Mutating a nanobody against a STAS domain protein

The target was a STAS domain protein from Planctomycetota, or possibly one domain of that protein: MVTTTTQGAVAVLAVDAPLNAESSDALRSAVEALPRIGRPQLVIDLSGVPLIDSAGCEALLDVRDSVCDIGGACCLAGVAPLCRDILWAAGLDEGFDVFQGTKEAVASYAR

The starting binder was this nanobody, numbered sequentially along its chain: DVQLQESGGGSVQAGGSLTLSCTASGLNFRYYIMGWYRQAPGKERELIATIKPDGKPRYKDSVQGRFIITRDNTGDNTKSTVTLQMNRLKPEDTAVYYCNTRNQRTGVPTWGQGTRVTVSS

Co-folded model of the target and the binder:
Amino acid sequence: MVTTTTQGAVAVLAVDAPLNAESSDALRSAVEALPRIGRPQLVIDLSGVPLIDSAGCEALLDVRDSVCDIGGACCLAGVAPLCRDILWAAGLDEGFDVFQGTKEAVASYAR
Amino acid sequence: DVQLQESGGGSVQAGGSLTLSCTASGLNFRYYIMGWYRQAPGKERELIATIKPDGKPRYKDSVQGRFIITRDNTGDNTKSTVTLQMNRLKPEDTAVYYCNTRNQRTGVPTWGQGTRVTVSS
């Protein structure tokens, strides 16, 4: 459902399910479980996410806010066309950098 | 089951106006975002305007200032009418226009059958 990997200093959290109340709880738990080393650099990989509901939108904002509150950064990768439209309609697109895939998102943290 | 019925398409000269209408039934509308997509010949369907249950609209840049989306719900929230007032139409606006709803609680979309708009130069 949520898989955590690390690429250098960047944490990549991959969601492989609809982003709903259950998977949102899993996403929040994965963020809380990250090592507290420096300022977090996070990628949320949405390539396995076919749908996002209101709980999912709230979770994305909560995660971004929590990471940014401690000086880190958070971006999105791999957003499918339907999910892109959902995020746009909800106004969340303005609050995230969005990359085509995790490679590009991780590279963004290198400069 | 959600049912969508679109109307108002047709042919118009550039600079003209058309109003599209979509009647949605079978919903509790407090949970649904309504919107309009369009698909020009040879192009992918694109979302151009949405309106939240509270009446707040959002537009893509290509239609901002020319198109107006509005929403009228019945008092029992079982029917909603969504309109798209299209002003200062351009040949580039020629497309099939689709009404869309999305259940905010589930994310699940429903699509209308489409209504054709042709804008001649």

All structures and binding outcomes described here came from computation, and none was measured.

The first mutant carried Gln104Met in the nanobody's CDR3, where the glutamine formed a backbone-to-backbone hydrogen bond with the target's Ser54. It was predicted to bind worse than the starting design and could not be placed reliably on the target. Methionine offers the same backbone groups, so that bond alone did not explain the result.

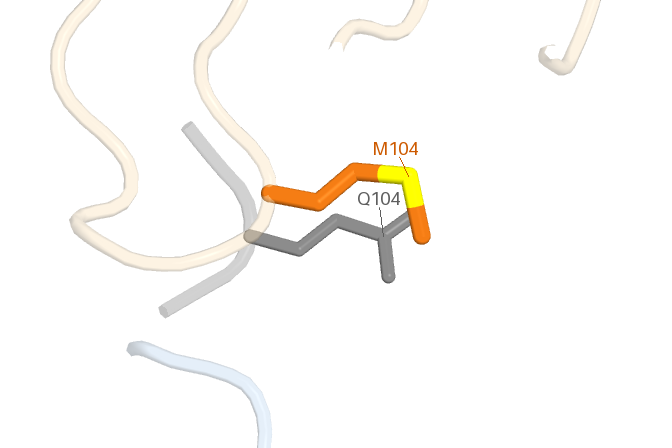
Gln104Met is shown with the old side chain in gray and the new one in orange; target residues are blue in the close-ups, but none is near enough to appear here. In every panel, a dashed line is a polar contact in that particular model; the description keeps to bonds found in a majority of the models.

The next mutant combined Arg102Tyr and Val108Ile, both in CDR3. Arg102 had rested against the target's Ile86, while Val108 only grazed its Leu51. The modelled interface improved greatly, and this became the best design so far. Tyr102 kept the Ile86 contact and added a hydrogen bond to the backbone of the target's Ile52, whereas Ile108 still only grazed Leu51. Elsewhere, the binder's Gln104 gained a further backbone hydrogen bond to Ser54, and its Trp111 met the target's Leu82. An aromatic ring tipped with a hydroxyl plausibly suited a hydrophobic patch beside an exposed backbone, although neither mutation was tested alone.

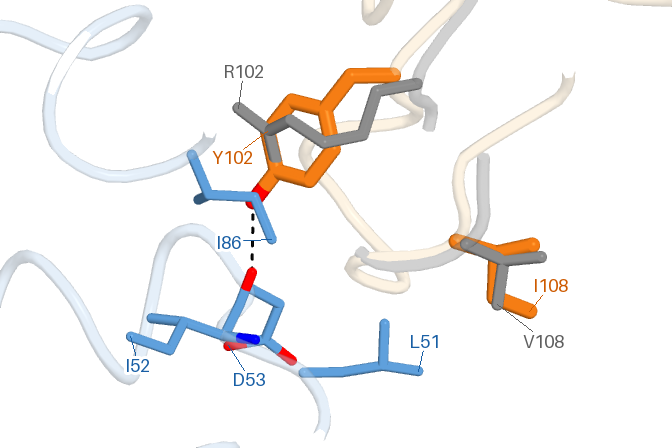
Arg102Tyr and Val108Ile are shown with the target's Leu51, Ile52, Asp53 and Ile86.

On this new background, Gln104Lys changed the CDR3 residue whose backbone bonded to the target's Ser54. The mutant ranked far worse, and its position on the target was uncertain. Since both a hydrophobic and a charged replacement had fared poorly, glutamine may have helped shape the loop.

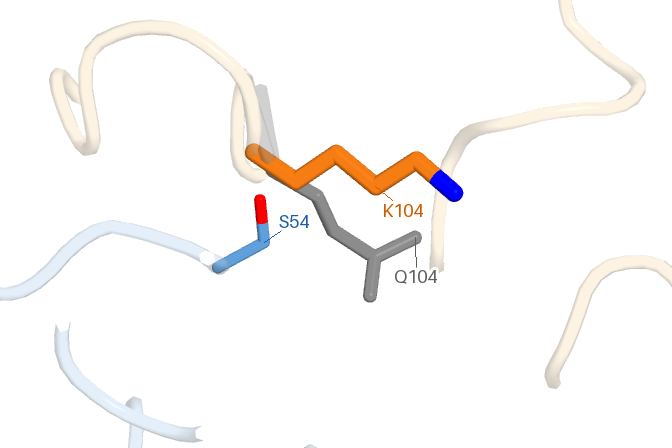
Gln104Lys is shown with the target's Ser54.

Arg58Lys altered CDR2. The arginine lay against the target's Trp88, hydrogen-bonded to its backbone, and formed salt bridges with the target's Asp93 and Glu94. The mutant ranked about the same and was not carried forward. Lysine kept both interactions with Trp88 and the bridge to Asp93, but lost the one to Glu94. A long, positively charged side chain seemed sufficient, with the Glu94 bridge dispensable.

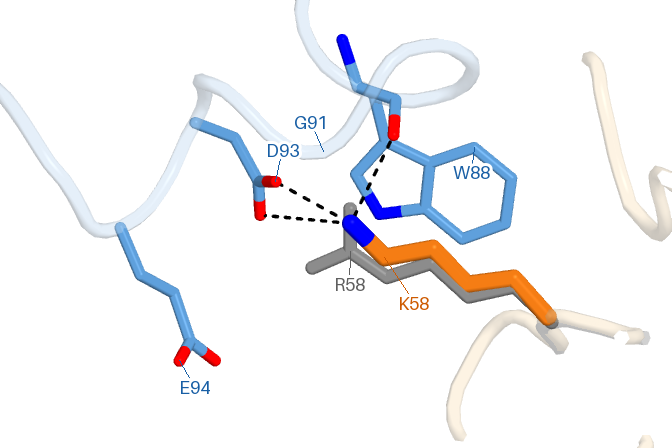
Arg58Lys is shown with the target's Trp88, Gly91, Asp93 and Glu94.

Arg58Glu reversed the charge of the same binder residue, which engaged the target's Trp88, Asp93 and Glu94. This mutant was a much poorer predicted binder, with no dependable docking arrangement. A carboxylate facing acidic residues would be expected to turn attraction into repulsion, and it could not donate a hydrogen bond to the Trp88 backbone.

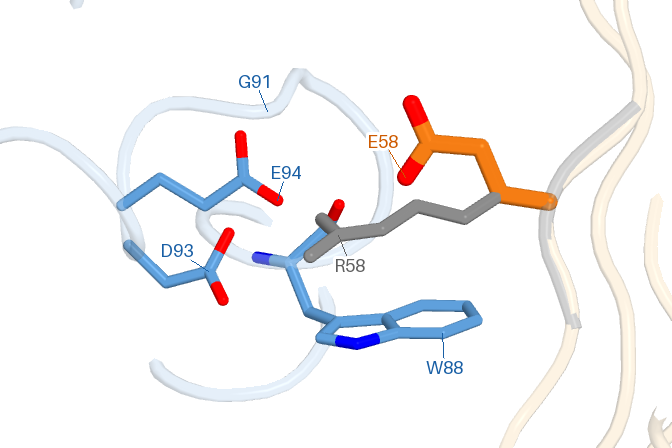
Arg58Glu, laid onto the earlier design's pose, is shown with the target's Trp88, Gly91, Asp93 and Glu94.

Thr50Leu in CDR2 was paired with Arg105Lys in CDR3. Thr50 sat against the target's Trp88 and Ala89, and Arg105 made only glancing contact with its Asp53. The pair underperformed badly in silico and left the complex poorly defined. Leucine may have been too bulky for the space beside the target's helix, but a cost from Lys105 could not be excluded.

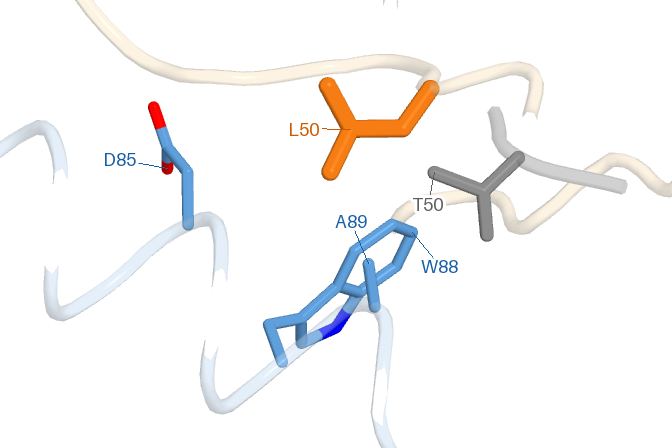
Thr50Leu is shown with the target's Asp85, Trp88 and Ala89.

Another mutant brought together Gln104Asn and Pro109Ile in CDR3, where Gln104 bonded to the target's Ser54 and Pro109 leaned on its Leu82. The modelled interface deteriorated sharply. Asn104 retained the backbone-to-backbone bond but lost the additional bond to Ser54. Ile109 still touched Leu82, while the binder's Trp111 no longer did. These losses suggested a shifted loop, for which either mutation could have been responsible.

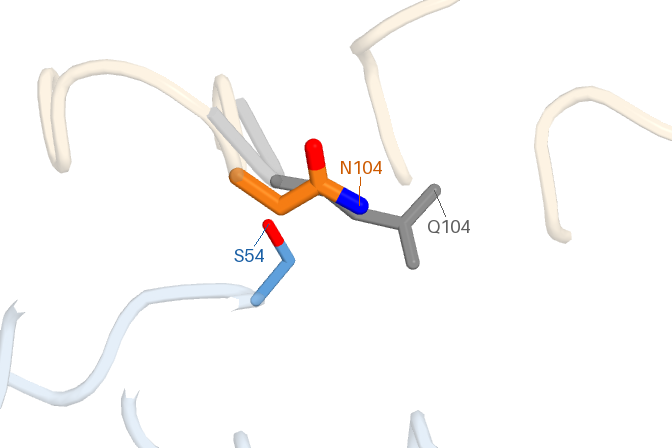
Gln104Asn is shown with the target's Ser54.

Ile33Tyr in CDR1 came with Gly107Ser in CDR3. In the best design so far, Ile33 contacted the target's Ala89, and Gly107 lay at the fringe of its Leu51, Ile52, Asp53 and Ile86. The mutant was predicted to bind far worse, and no trustworthy complex emerged. Both mutations added bulk close to the target, so crowding at either site was a possible cause.

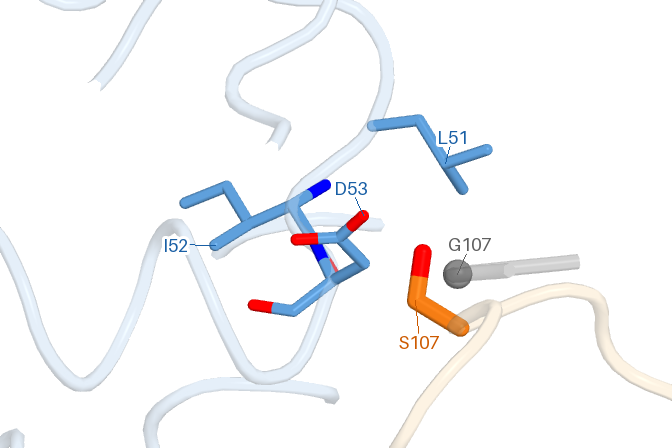
Gly107Ser is shown with the target's Leu51, Ile52 and Asp53.

Pro109Leu changed the CDR3 proline that leaned on the target's Leu82. This mutant outperformed its parent in silico and became the best design so far. Leu109 kept the Leu82 contact and also reached the target's Ile86. Those residues lie a helical turn apart and form a hydrophobic strip, which leucine probably covered better than the compact proline ring. The earlier isoleucine had not reached Ile86, though it had been tested only alongside Gln104Asn.

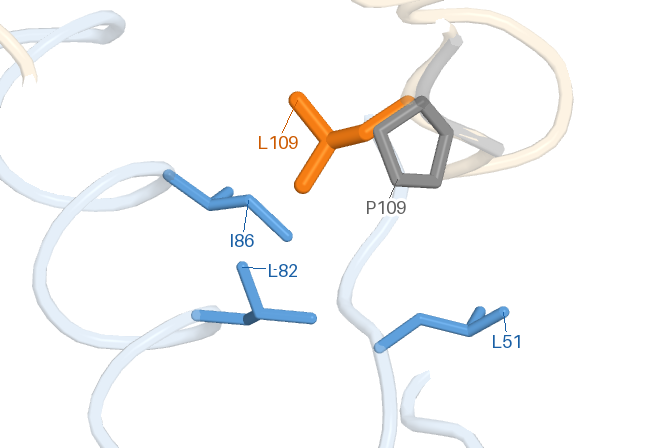
Pro109Leu is shown with the target's Leu51, Leu82 and Ile86.

With Leu109 in place, Tyr102Trp and Gly107Arg were introduced together in CDR3. Tyr102 bonded to the backbone of the target's Ile52 and touched its Ile86, while Gly107 skirted the target's Leu51 to Asp53 loop and Ile86. The mutant ranked far worse and lacked a credible placement. Tryptophan removed the hydroxyl and enlarged the ring, and arginine put a long chain where there had been none. Either might have disturbed the fit.

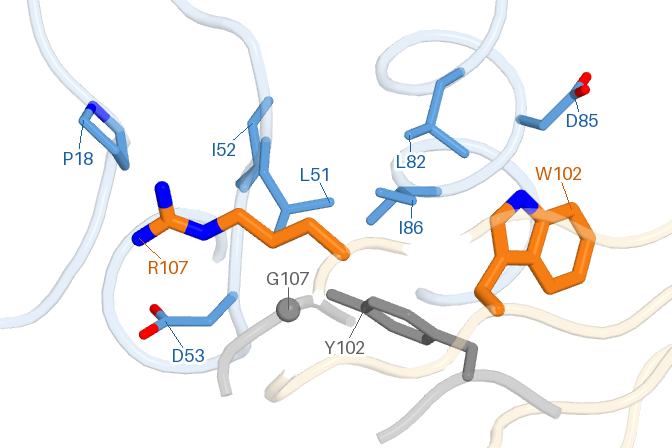
Tyr102Trp and Gly107Arg are shown with target residues including Leu51, Ile52, Asp53, Leu82 and Ile86.

Ile33Phe in CDR1 was combined with Lys52Asp in CDR2. Ile33 contacted the target's Ala89, and Lys52 by now only brushed its Ala89 and Ala90. The result was a much poorer predicted binder. Phe33 touched both alanines and the binder's Gln104 settled against the target's Ser54, but Asp52 made no lasting contact. The binder's Leu109 also lost the target's Ile86, and Trp111 lost Leu82. The larger ring may have tilted the binder, or the new negative charge may have suited this acidic surface poorly.

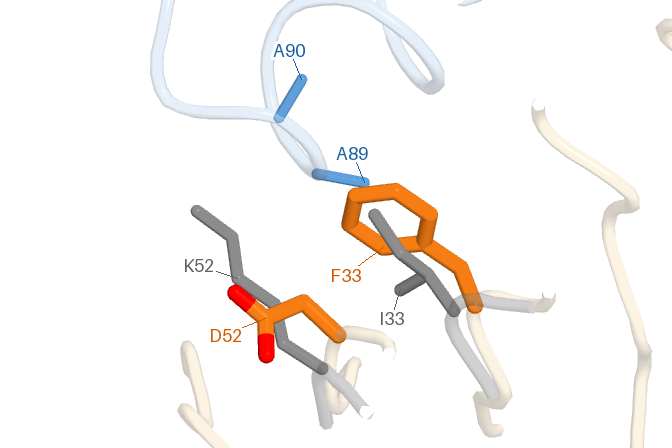
Ile33Phe and Lys52Asp are shown with the target's Ala89 and Ala90.

Arg58Tyr placed an aromatic ring at the CDR2 position that met the target's Trp88, Asp93 and Glu94. It was predicted to bind far worse, with no reliable position on the target. Tyrosine can in principle lie against tryptophan and donate a hydrogen bond, but it cannot form salt bridges. Together with the lysine and glutamate results, this pointed to a need for positive charge.

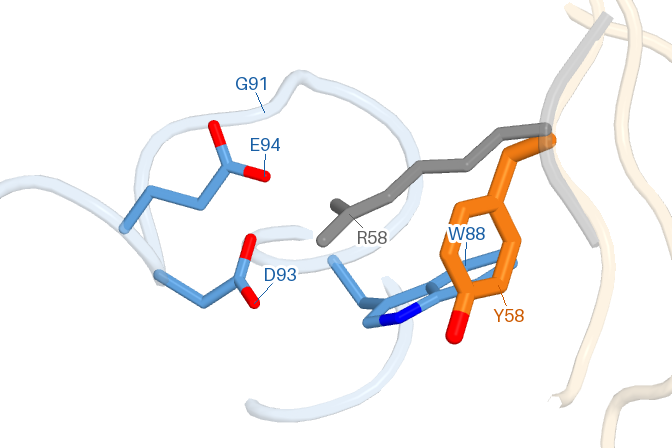
Arg58Tyr, laid onto the earlier design's pose, is shown with the target's Trp88, Gly91, Asp93 and Glu94.

Gly107Asn changed only the CDR3 glycine that lightly touched the target's Leu51, Ile52, Asp53 and Ile86. The mutant underperformed by a wide margin in silico, and its binding mode was unresolved. This isolated position 107, which had previously been changed only in pairs. Glycine may have allowed a close approach or a backbone turn that serine, arginine and asparagine could not.

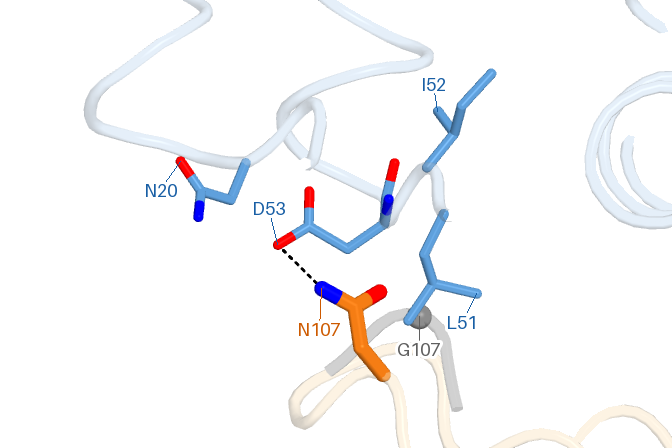
Gly107Asn is shown with the target's Asn20, Leu51, Ile52 and Asp53.

Gln104Leu returned to the CDR3 residue whose backbone bonded to the target's Ser54. The modelled interface deteriorated greatly. Leu104 preserved the bonds to Ser54, yet the binder's Leu109 lost the target's Ile86 and Trp111 lost Leu82. As with the other replacements here, glutamine's likely role was to help position CDR3, although the contacts did not reveal how.

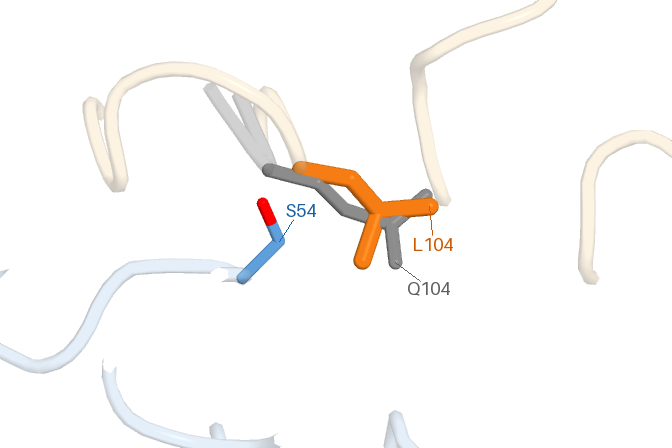
Gln104Leu is shown with the target's Ser54.

Thr50Leu was then paired with Tyr59Phe, both in CDR2. Thr50 sat against the target's Trp88 and Ala89, while Tyr59 only grazed Trp88. The mutant ranked far worse. Leu50 and Phe59 touched the same target residues as their predecessors, so the contacts left the drop unexplained.

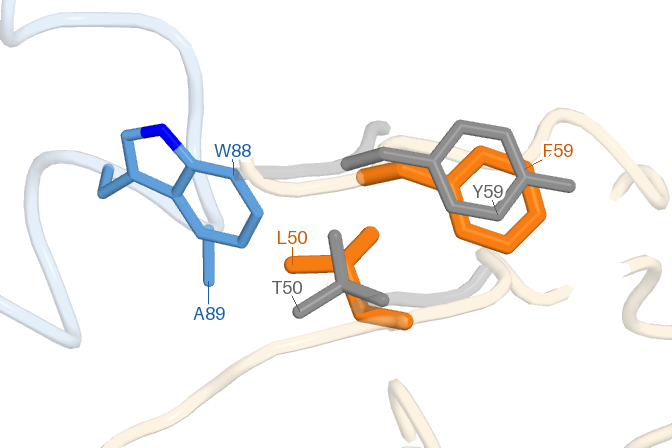
Thr50Leu and Tyr59Phe are shown with the target's Trp88 and Ala89.

Ile33Thr in CDR1 accompanied Tyr102Phe in CDR3. Ile33 contacted the target's Ala89, and Tyr102 engaged its Ile86 and the Ile52 backbone. This combination was a far poorer predicted binder and could not be docked with confidence. Phenylalanine lacked the hydroxyl needed to bond to Ile52, and threonine offered Ala89 less hydrophobic surface. Either loss might have mattered.

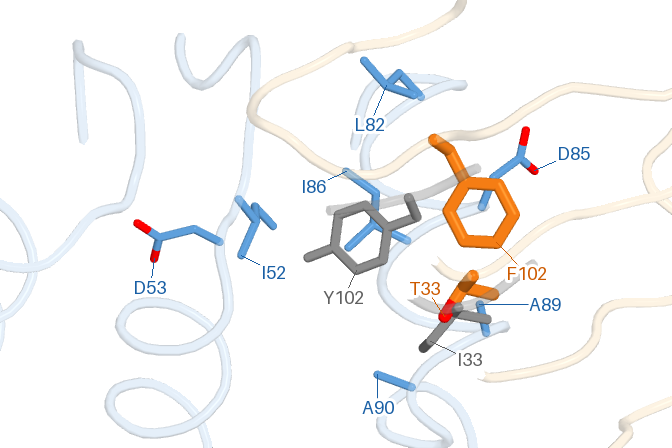
Tyr102Phe and Ile33Thr are shown with target residues including Ile52, Asp53, Ile86, Ala89 and Ala90.

Thr50Leu was also combined with Arg58Asn in CDR2. Both original residues touched the target's Trp88, with Thr50 also meeting Ala89 and Arg58 bridging to Asp93 and Glu94. The mutant was predicted to bind far worse, and its placement was doubtful. Short, neutral asparagine could not supply the salt bridges. Leu50 had appeared only in mutants that fared badly, which cast suspicion on it, but it was never tested alone.

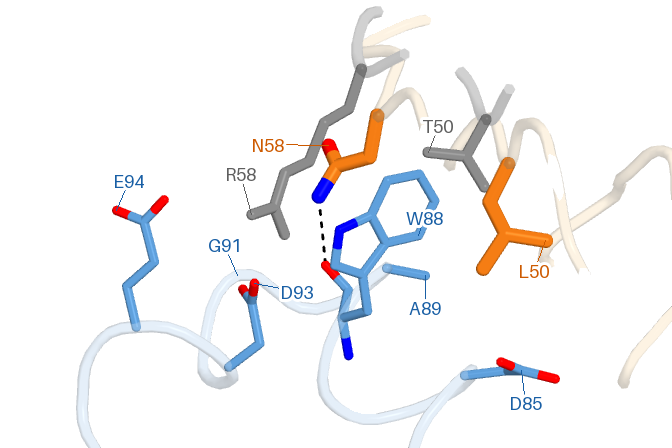
Arg58Asn and Thr50Leu are shown with the target's Asp85, Trp88, Ala89, Gly91, Asp93 and Glu94.

The best design overall carried Arg102Tyr, Val108Ile and Pro109Leu. It was predicted to bind far better than the starting nanobody, with a confidently modelled interface.

Its sequence was: DVQLQESGGGSVQAGGSLTLSCTASGLNFRYYIMGWYRQAPGKERELIATIKPDGKPRYKDSVQGRFIITRDNTGDNTKSTVTLQMNRLKPEDTAVYYCNTYNQRTGILTWGQGTRVTVSS

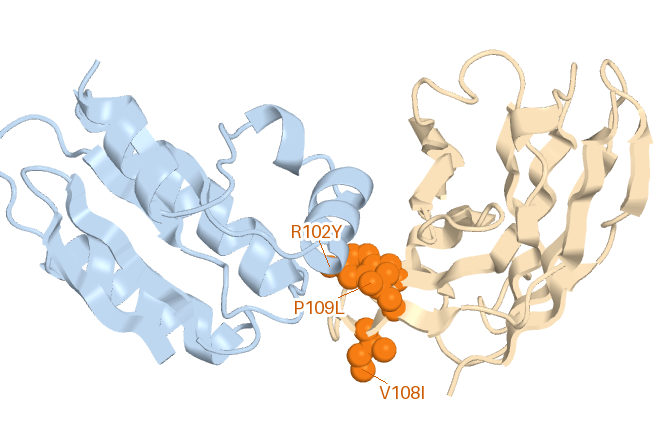
The whole final complex is shown with the target in pale blue, the binder in pale orange, and the side chains that differ from the start as orange spheres.

Against this target, the predictions favored hydrophobic cover for Leu82 and Ile86, supplied by the binder's Leu109, Tyr102 and framework Trp111. Tyrosine at binder position 102 also offered a hydrogen bond to the target's Ile52 backbone. Glutamine was preferred at 104, beside the target's Ser54, and glycine at 107. At binder position 58, the predictions favored arginine or lysine, long enough to lie along the target's Trp88 and positively charged to pair with Asp93.

The binder's Ile33 and Thr50 covered the target's Ala89, with Thr50 also touching Trp88. These modest side chains were best left in place, though they were only ever changed in paired mutants. In the framework, Tyr37 hydrogen-bonded to the target's Asp85, Leu47 touched Asp85 and Trp88, and Lys60 lay against Trp88, but none was varied. The predictions argued against removing or reversing the charge at 58, replacing Gln104, or adding a side chain at 107, and more tentatively against extra bulk at 33, 50 or 102.